# Fitting a minibinder to bacterial S-adenosylmethionine decarboxylase

The target is a bacterial S-adenosylmethionine decarboxylase proenzyme: MRALGRHLLCEYHGCDRELLNRPEAIRTHLLAAVTKAGATPVQDMVHAFSPHGVTGVVVIEESHFSIHTWPEYGYAAVDLFTCGETVDPWIAFEHLSRELRAASHSVIEMRRGLLPAPDGKLPHKPVV

The starting design is a 70-residue minibinder: GALRLSSRQAYEVSIIIEAILELPDDEEEAYEILLDIFRRVAPGASEAEWEEAAEEKLEEWVEEQRRRNS

Folding the sequences together gives this model.
């Protein structure tokens, strides 16, 4: 079964706190993640919030990669949304894990454009 | 003249605005962010066109924040 799009929701913990508050470094790493994943950046922007925190976004032809950082917690939230079969968002996920120096992470992949798979079996817990 | 965006440019603007989850509470900072978005997405436009687009989008943002807070 083929998916029309893939969306990774990534949580990074224990990141390099100084790096998470450097807008140009975040921009550089996000752009590299896009390219390594096989996508072509169309537009990018980064914004530094006061007193700390960075948001970065890279628009690709049919989707986007974004990052939001909380340097005060060593935490970053990353959205890796891709369309088509030639882009592998897991490569971007691993690149950012290395570059942000994350000590741990969690990730959920959602695949968009699949048929529902509930075959009549919904979660059901009758309480007696 | 009002700034006219292609469908692609309008998409880029909307994605960048959404990725910056909250514009700052300070309207002057929010305005500068919006100017930067339009300069980046529509670099061939004039300063006056960027300023008008940013002001219009700022008004929409302020109105949206009031609806959320009421």
């Amino acid at each position: 079964m083929r998916a029309l799009g893939r969306h990774l929701l990534c949580e990074y913990h224990g990141c390099d706190r100084e790096l998470l508050n450097r807008p140009e470094a975040i921009r550089t790493h996000l752009l590299a993640a896009v390219t390594k994943a096989g996508a072509t950046p169309v537009q990018d922007m980064v914004h530094a919030f006061s007193p700390h925190g960075v948001t970065g976004v890279v628009v690709i032809e049919e989707s986007h990669f974004s990052i939001h950082t909380w340097p005060e917690y060593g935490y970053a939230a990353v959205d890796l949304f891709t369309c088509g079969e030639t882009v592998d968002p897991w490569i971007a996920f691993e690149h950012l894990s290395r570059e942000l120096r994350a000590a741990s992470h969690s990730v959920i992949e959602m695949r968009r454009g699949l048929l529902p798979a509930p075959d009549g079996k919904l979660p059901h817990k009758p309480v007696v | 003249g009002a700034l006219r965006l292609s469908s692609r440019q309008a998409y880029e603007v909307s994605i960048i605005i959404e990725a910056i989850l909250e514009l700052p509470d300070d309207e002057e900072e929010a305005y500068e962010i919006l100017l930067d978005i339009f300069r980046r997405v529509a670099p061939g436009a004039s300063e006056a066109e960027w300023e008008e687009a940013a002001e219009e989008k700022l008004e929409e943002w302020v109105e949206e924040q009031r609806r959320r807070n009421s």

The site lies mostly on the target's strands, where nonpolar M45, V57 and V59 sit among the more polar Q43, H47, T55 and H64. The binder meets this surface with Y11, E12, I15, I16, A19 and I20 from its first helix, and E29, I33, D36, I37 and R40 from its second. All structures and binding outcomes here are computed predictions, not measurements.

## E12V and I16M

We begin with two replacements in the binder's first helix. E12 hydrogen-bonds to and rests against target Q43, while I16 touches target M45 and V57. If this design were built, would it beat the starting one at binding the target?

Most likely, the prediction says, and both replacements are carried forward. V12 meets target Q43 and V59, and M16 meets target Q43 and M45, although binder Y11 leaves target V59 and binder R40 stops packing against target Q43. Better nonpolar fit may outweigh the lost hydrogen bond, but we cannot credit either replacement alone.

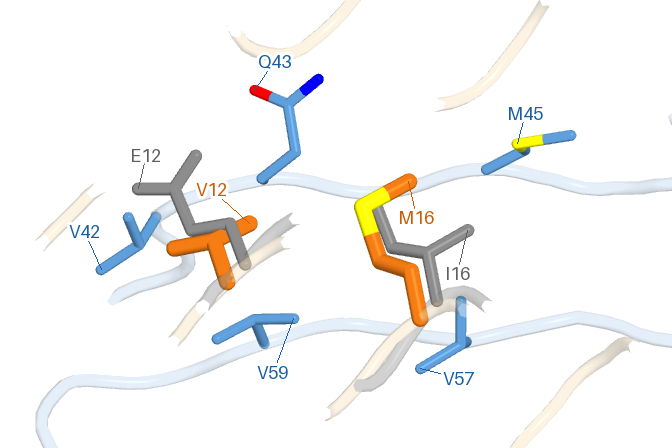
E12V and I16M near target Q43, M45, V57 and V59, with old side chains gray, new ones orange and target residues blue. Throughout, dashed lines are the polar contacts of just the one model drawn; the discussion ignores those that don't recur across predictions.

## R40G

In the second helix, binder R40 touches target M45 and makes a backbone hydrogen bond to target Q43. Relative to the best design so far, would glycine raise or lower binding?

Neither; predicted binding is about the same, so we keep arginine. G40 retains the hydrogen bond and loses the packing, while binder M16 picks up target D44 and V59. The arginine side chain seems dispensable.

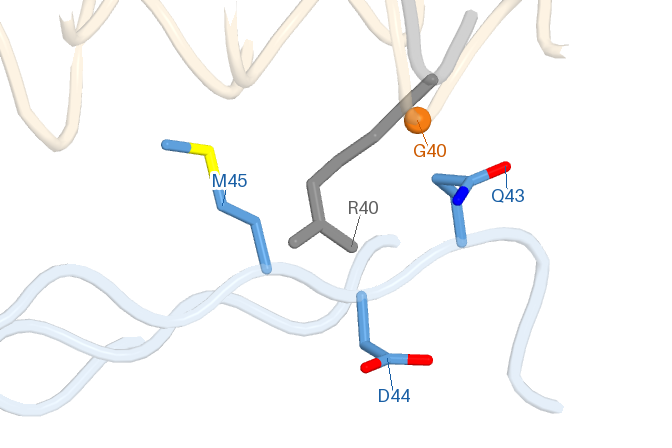
R40G beside target Q43, D44 and M45.

## M16D

Binder M16 lies against target Q43 and M45. Is binding diminished with aspartate in its place?

Yes, predicted binding falls sharply, and M16 stays. The binder can no longer be placed reliably, leaving no new contacts to read. A likely reason is the cost of stripping water from a short, charged side chain where methionine or isoleucine offers nonpolar surface.

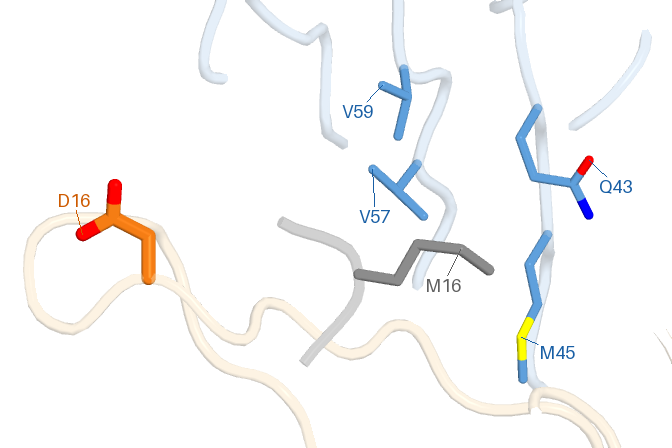
M16D laid onto the earlier design's pose, near target Q43, M45, V57 and V59.

## E29R

E29, in the binder's second helix, hydrogen-bonds to target H47 and leans on that ring and on target F49. With the charge reversed by arginine, is the design a weaker or stronger partner?

Apparently neither, as modelled, and E29 remains. R29 touches only target F49. Elsewhere, binder M16 gains target D44 and V59, binder A19 shifts from target V57 to H64, and binder I20 and L23 lose target M45 and F49, respectively. Either the hydrogen bond is worth little or the rearrangement offsets its loss.

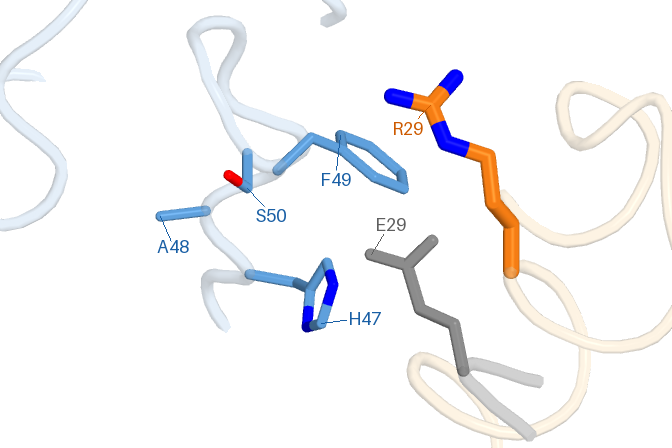
E29R beside target H47, A48 and F49.

## I15L

Binder I15 reaches from the first helix to target V59 and H64. Leucine has the same atoms, branched differently. Does this replacement improve binding?

No, it makes predicted binding worse, so isoleucine stays. L15 holds target V59 but loses H64, suggesting that shape matters here even when size and greasiness are matched.

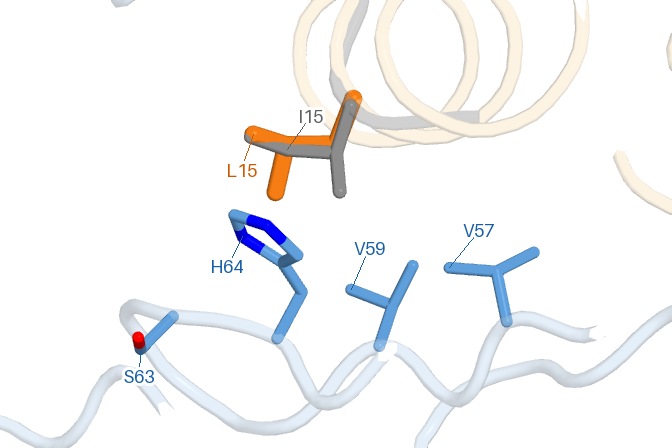
I15L with target V57, V59 and H64.

## R40K

Lysine preserves the positive charge of binder R40, which contacts target M45 and, through its backbone, target Q43. Would a design built with R40K outdo the best design so far?

Probably not; they are computed to be about even, and we keep R40. K40 still touches target M45 but lacks the hydrogen bond, so that bond also appears to contribute little.

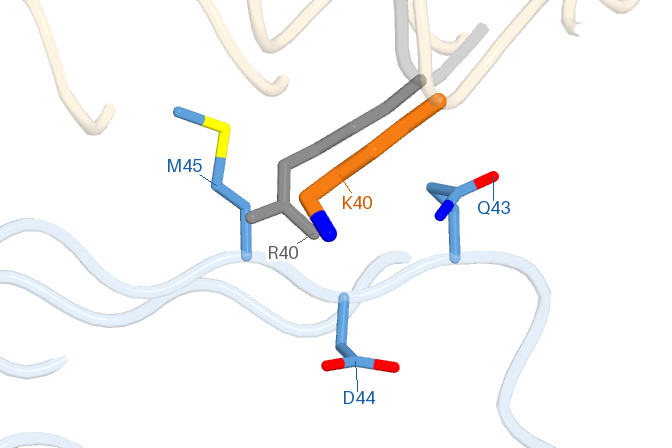
R40K beside target Q43, D44 and M45.

## R8V and A19L

In the binder's first helix, R8 has no lasting contact with the target, while little A19 sits against target V57. Should we expect R8V and A19L together to raise or lower binding?

Lower it greatly, according to the prediction, and neither is kept. No trustworthy arrangement of the complex emerges. Crowding by leucine is the natural suspect, since position 19 faces the target, but valine is a poor helix former and R8V may share the blame.

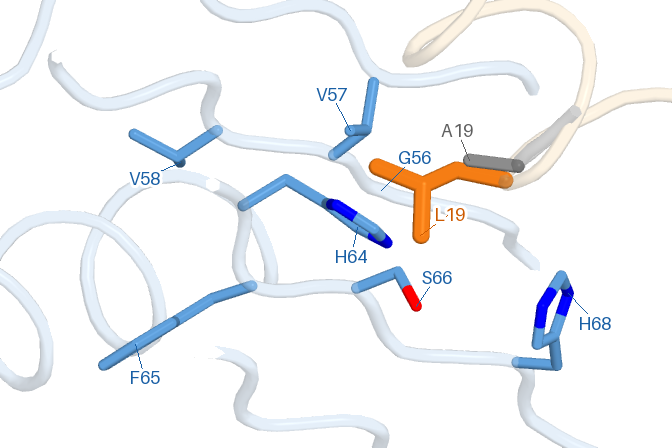
A19L laid onto the earlier design's pose, near target V57, H64, S66 and H68.

## I20V and I33Y

Binder I20, in the first helix, covers target M45, T55 and V57, and binder I33, in the second, touches target H47. With valine at 20 and tyrosine at 33, is the design a weaker or stronger partner?

Far weaker, it appears from the model, which finds no dependable placement. We keep both isoleucines. Valine may leave a gap, or the tyrosine ring may be too bulky; this pair cannot tell us which.

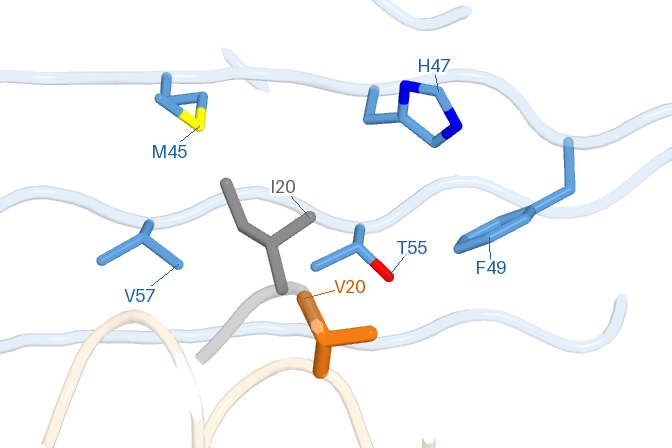
I20V with target M45, H47, T55 and V57.

## I15A and R40L

Now alanine replaces binder I15, which touches target V59 and H64, and leucine replaces binder R40, which contacts target Q43 and M45. Does the pair improve binding?

No, it is roughly neutral in the prediction and is not carried forward. A15 reaches only target V59, and L40 rests on target Q43 and M45. Binder Y11 gains packing with target V59 and E61 and a hydrogen bond to the backbone of target I60. These gains may make up for the smaller side chain at 15.

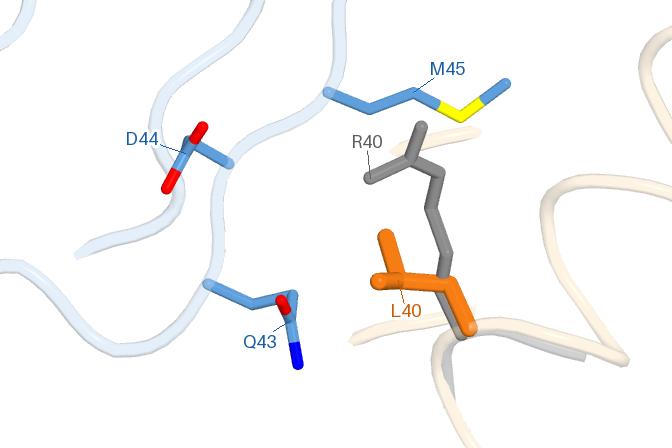
R40L beside target Q43, D44 and M45.

## R40M

Methionine offers a long, uncharged side chain where binder R40 meets target Q43 and M45. If we made this design, would it bind better than the best design so far?

Probably not; it is predicted to fall short, so R40 stays. M40 lies against target Q43 and M45, binder Y11 gains target V59, and binder M16 gains target D44. These contacts do not explain the decline.

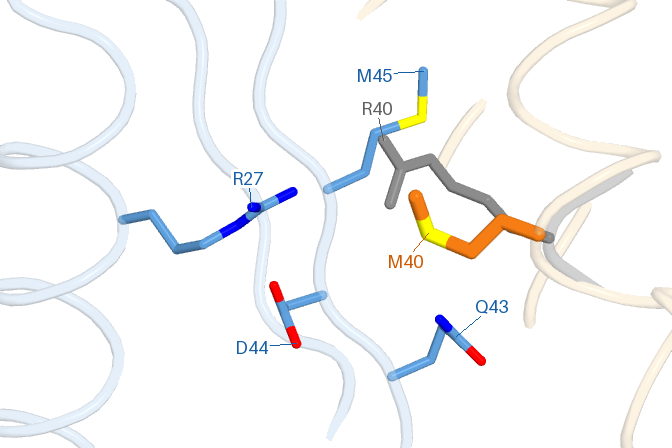
R40M with target R27, Q43, D44 and M45.

## Y11I

In the best design so far, Y11 of the binder's first helix touches target E62 and hydrogen-bonds to the backbone of target E62 and S63. Would isoleucine be expected to raise or lower binding?

Neither; computed binding hardly moves, and tyrosine remains. I11 makes no persistent contact with the target. Perhaps the tyrosine's hydrogen bonds gain little over those that water can supply.

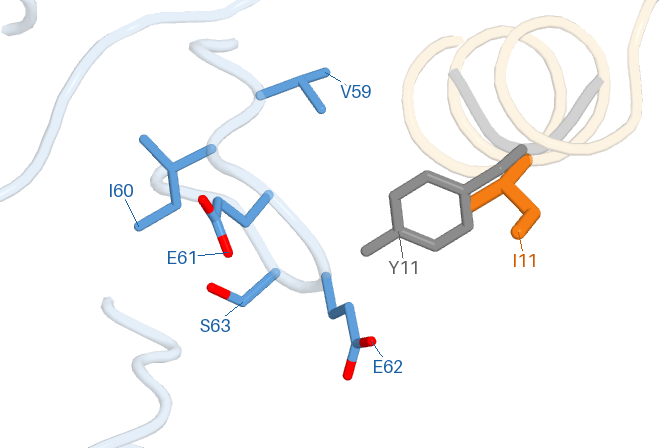
Y11I near target V59, E61, E62 and S63.

## A19L and R40F

Leucine replaces binder A19 against target V57, and phenylalanine replaces binder R40 beside target Q43 and M45. Is binding diminished in this design?

Yes, severely in the prediction, with no convincing bound arrangement, so both are dropped. Both designs containing A19L fare very badly, which strengthens the suspicion of crowding at 19. Still, neither isolates it, and a rigid ring at 40 could do harm of its own.

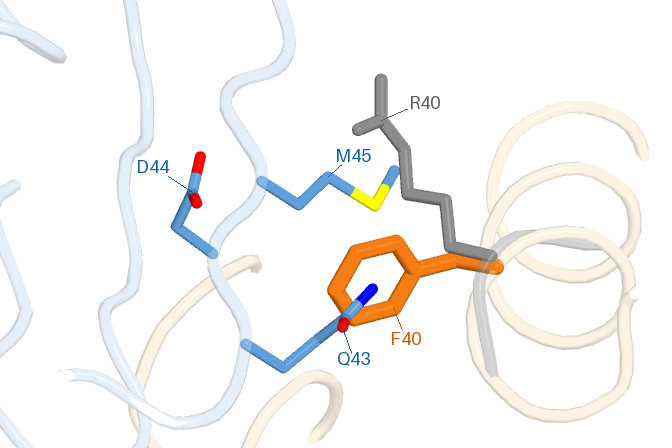
R40F laid onto the earlier design's pose, beside target Q43, D44 and M45.

## I15D and M16S

Binder I15 contacts target V59 and H64, and its neighbor M16 contacts target Q43 and M45. Do aspartate at 15 and serine at 16 make a weaker or stronger partner?

A much weaker one, as computed, and we retain neither. The model cannot settle on where the binder sits. Small polar residues probably remove much of the helix's nonpolar face, though their separate costs are unknown.

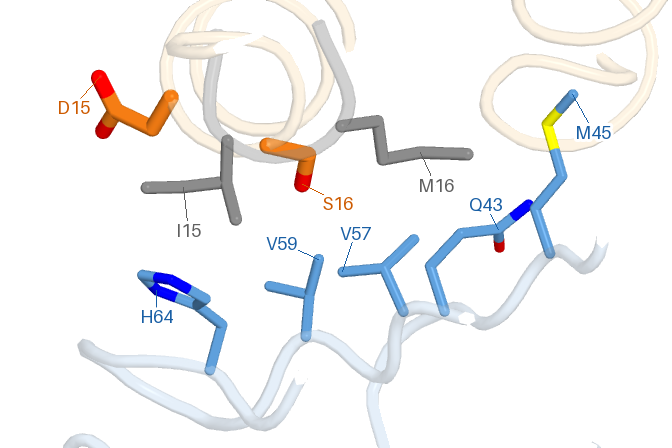
I15D and M16S laid onto the earlier design's pose, near target Q43, M45, V59 and H64.

## I15M

Methionine keeps binder position 15 nonpolar, but is longer and more flexible than the isoleucine spanning target V59 and H64. Does I15M improve binding?

No, modelled binding worsens, and I15 stays. M15 keeps target H64 and loses V59, the reverse of leucine. Isoleucine seems shaped to reach both, although the neutral I15A and R40L pair suggests that other changes can compensate.

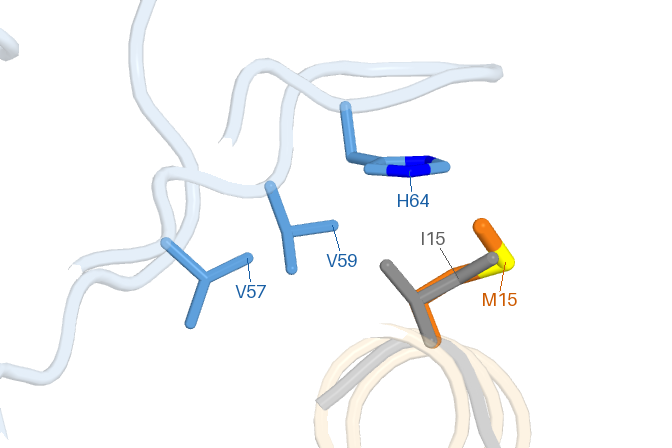
I15M with target V57, V59 and H64.

## D36Y

D36, in the binder's second helix, rests against target M45. Aromatic rings often pair well with methionine. Would a design with tyrosine here beat the best design so far?

Probably not; it is predicted to fall far short, so aspartate stays. Without a reliable complex we can only infer why: the ring may not fit, or the lost negative charge may matter.

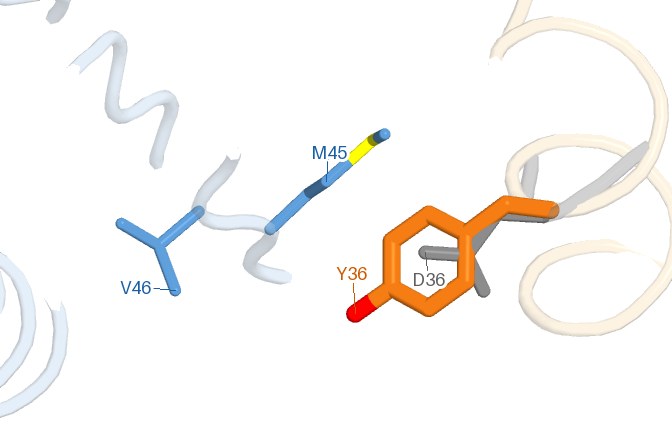
D36Y beside target M45 and V46.

## I20L

We return to binder I20, lying across target M45, T55 and V57. Would moving its branch, by a replacement with leucine, raise or lower binding?

Raise it, by a large predicted margin, and I20L is carried forward. L20 touches the same target residues, while E22 in the binder's loop gains a hydrogen bond to target H68. Leucine may seat the end of the helix more comfortably, letting the loop engage.

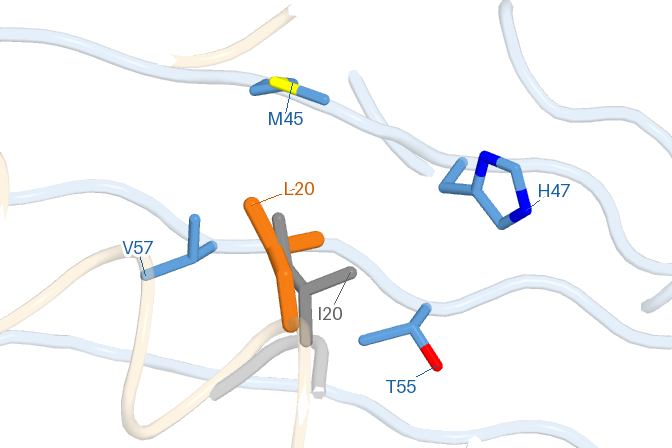
I20L with target M45, H47, T55 and V57.

## A19V

With L20 in place, binder A19 still touches target V57. Relative to this design, should valine at 19 raise or lower binding?

Raise it, most likely; predicted binding improves and we keep the replacement. V19 holds target V57 and also reaches target S66. There seems to be room for a modest increase in size, where leucine may be too long, though leucine appears only alongside other replacements and without L20.

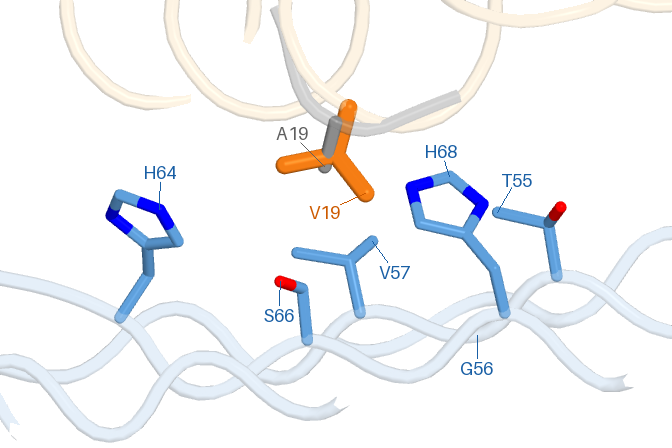
A19V with target V57, H64, S66 and H68.

## What this target wants from a binder

The best design overall carries E12V, I16M, A19V and I20L: GALRLSSRQAYVVSIMIEVLLELPDDEEEAYEILLDIFRRVAPGASEAEWEEAAEEKLEEWVEEQRRRNS

It is predicted to bind far better than the starting design, with a confidently modelled interface.

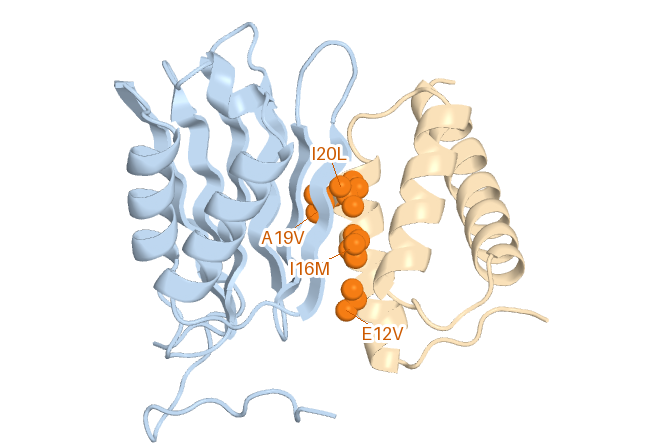
The whole final complex, with the target pale blue, the binder pale orange and the side chains that differ from the start as orange spheres.

The predictions favor a closely fitted nonpolar face on the binder's first helix. Leucine at 20, over target M45, T55 and V57, gives the largest gain from a single replacement. Valine suits 19, against target V57 and S66, and isoleucine suits 15, between target V59 and H64. Valine at 12 and methionine at 16 are favored as a pair around target Q43. Branching must be judged locally, since isoleucine to leucine helps at 20 and hurts at 15.

Around that face, the favored design sets its loop residues E22, L23 and P24 against target H68, W70 and F49, its I33 against target H47, and its D36 and I37 against target M45. Binder positions 11, 29 and 40 can lose hydrogen bonds at little predicted cost, although methionine at 40 is unfavorable.

The predictions argue against aspartate at binder position 16, leucine or methionine at 15, and tyrosine at 36. With less certainty, because the evidence comes from pairs, they also discourage making 15 and 16 polar together, placing leucine at 19, shrinking 20, and adding aromatic rings at 33 or 40.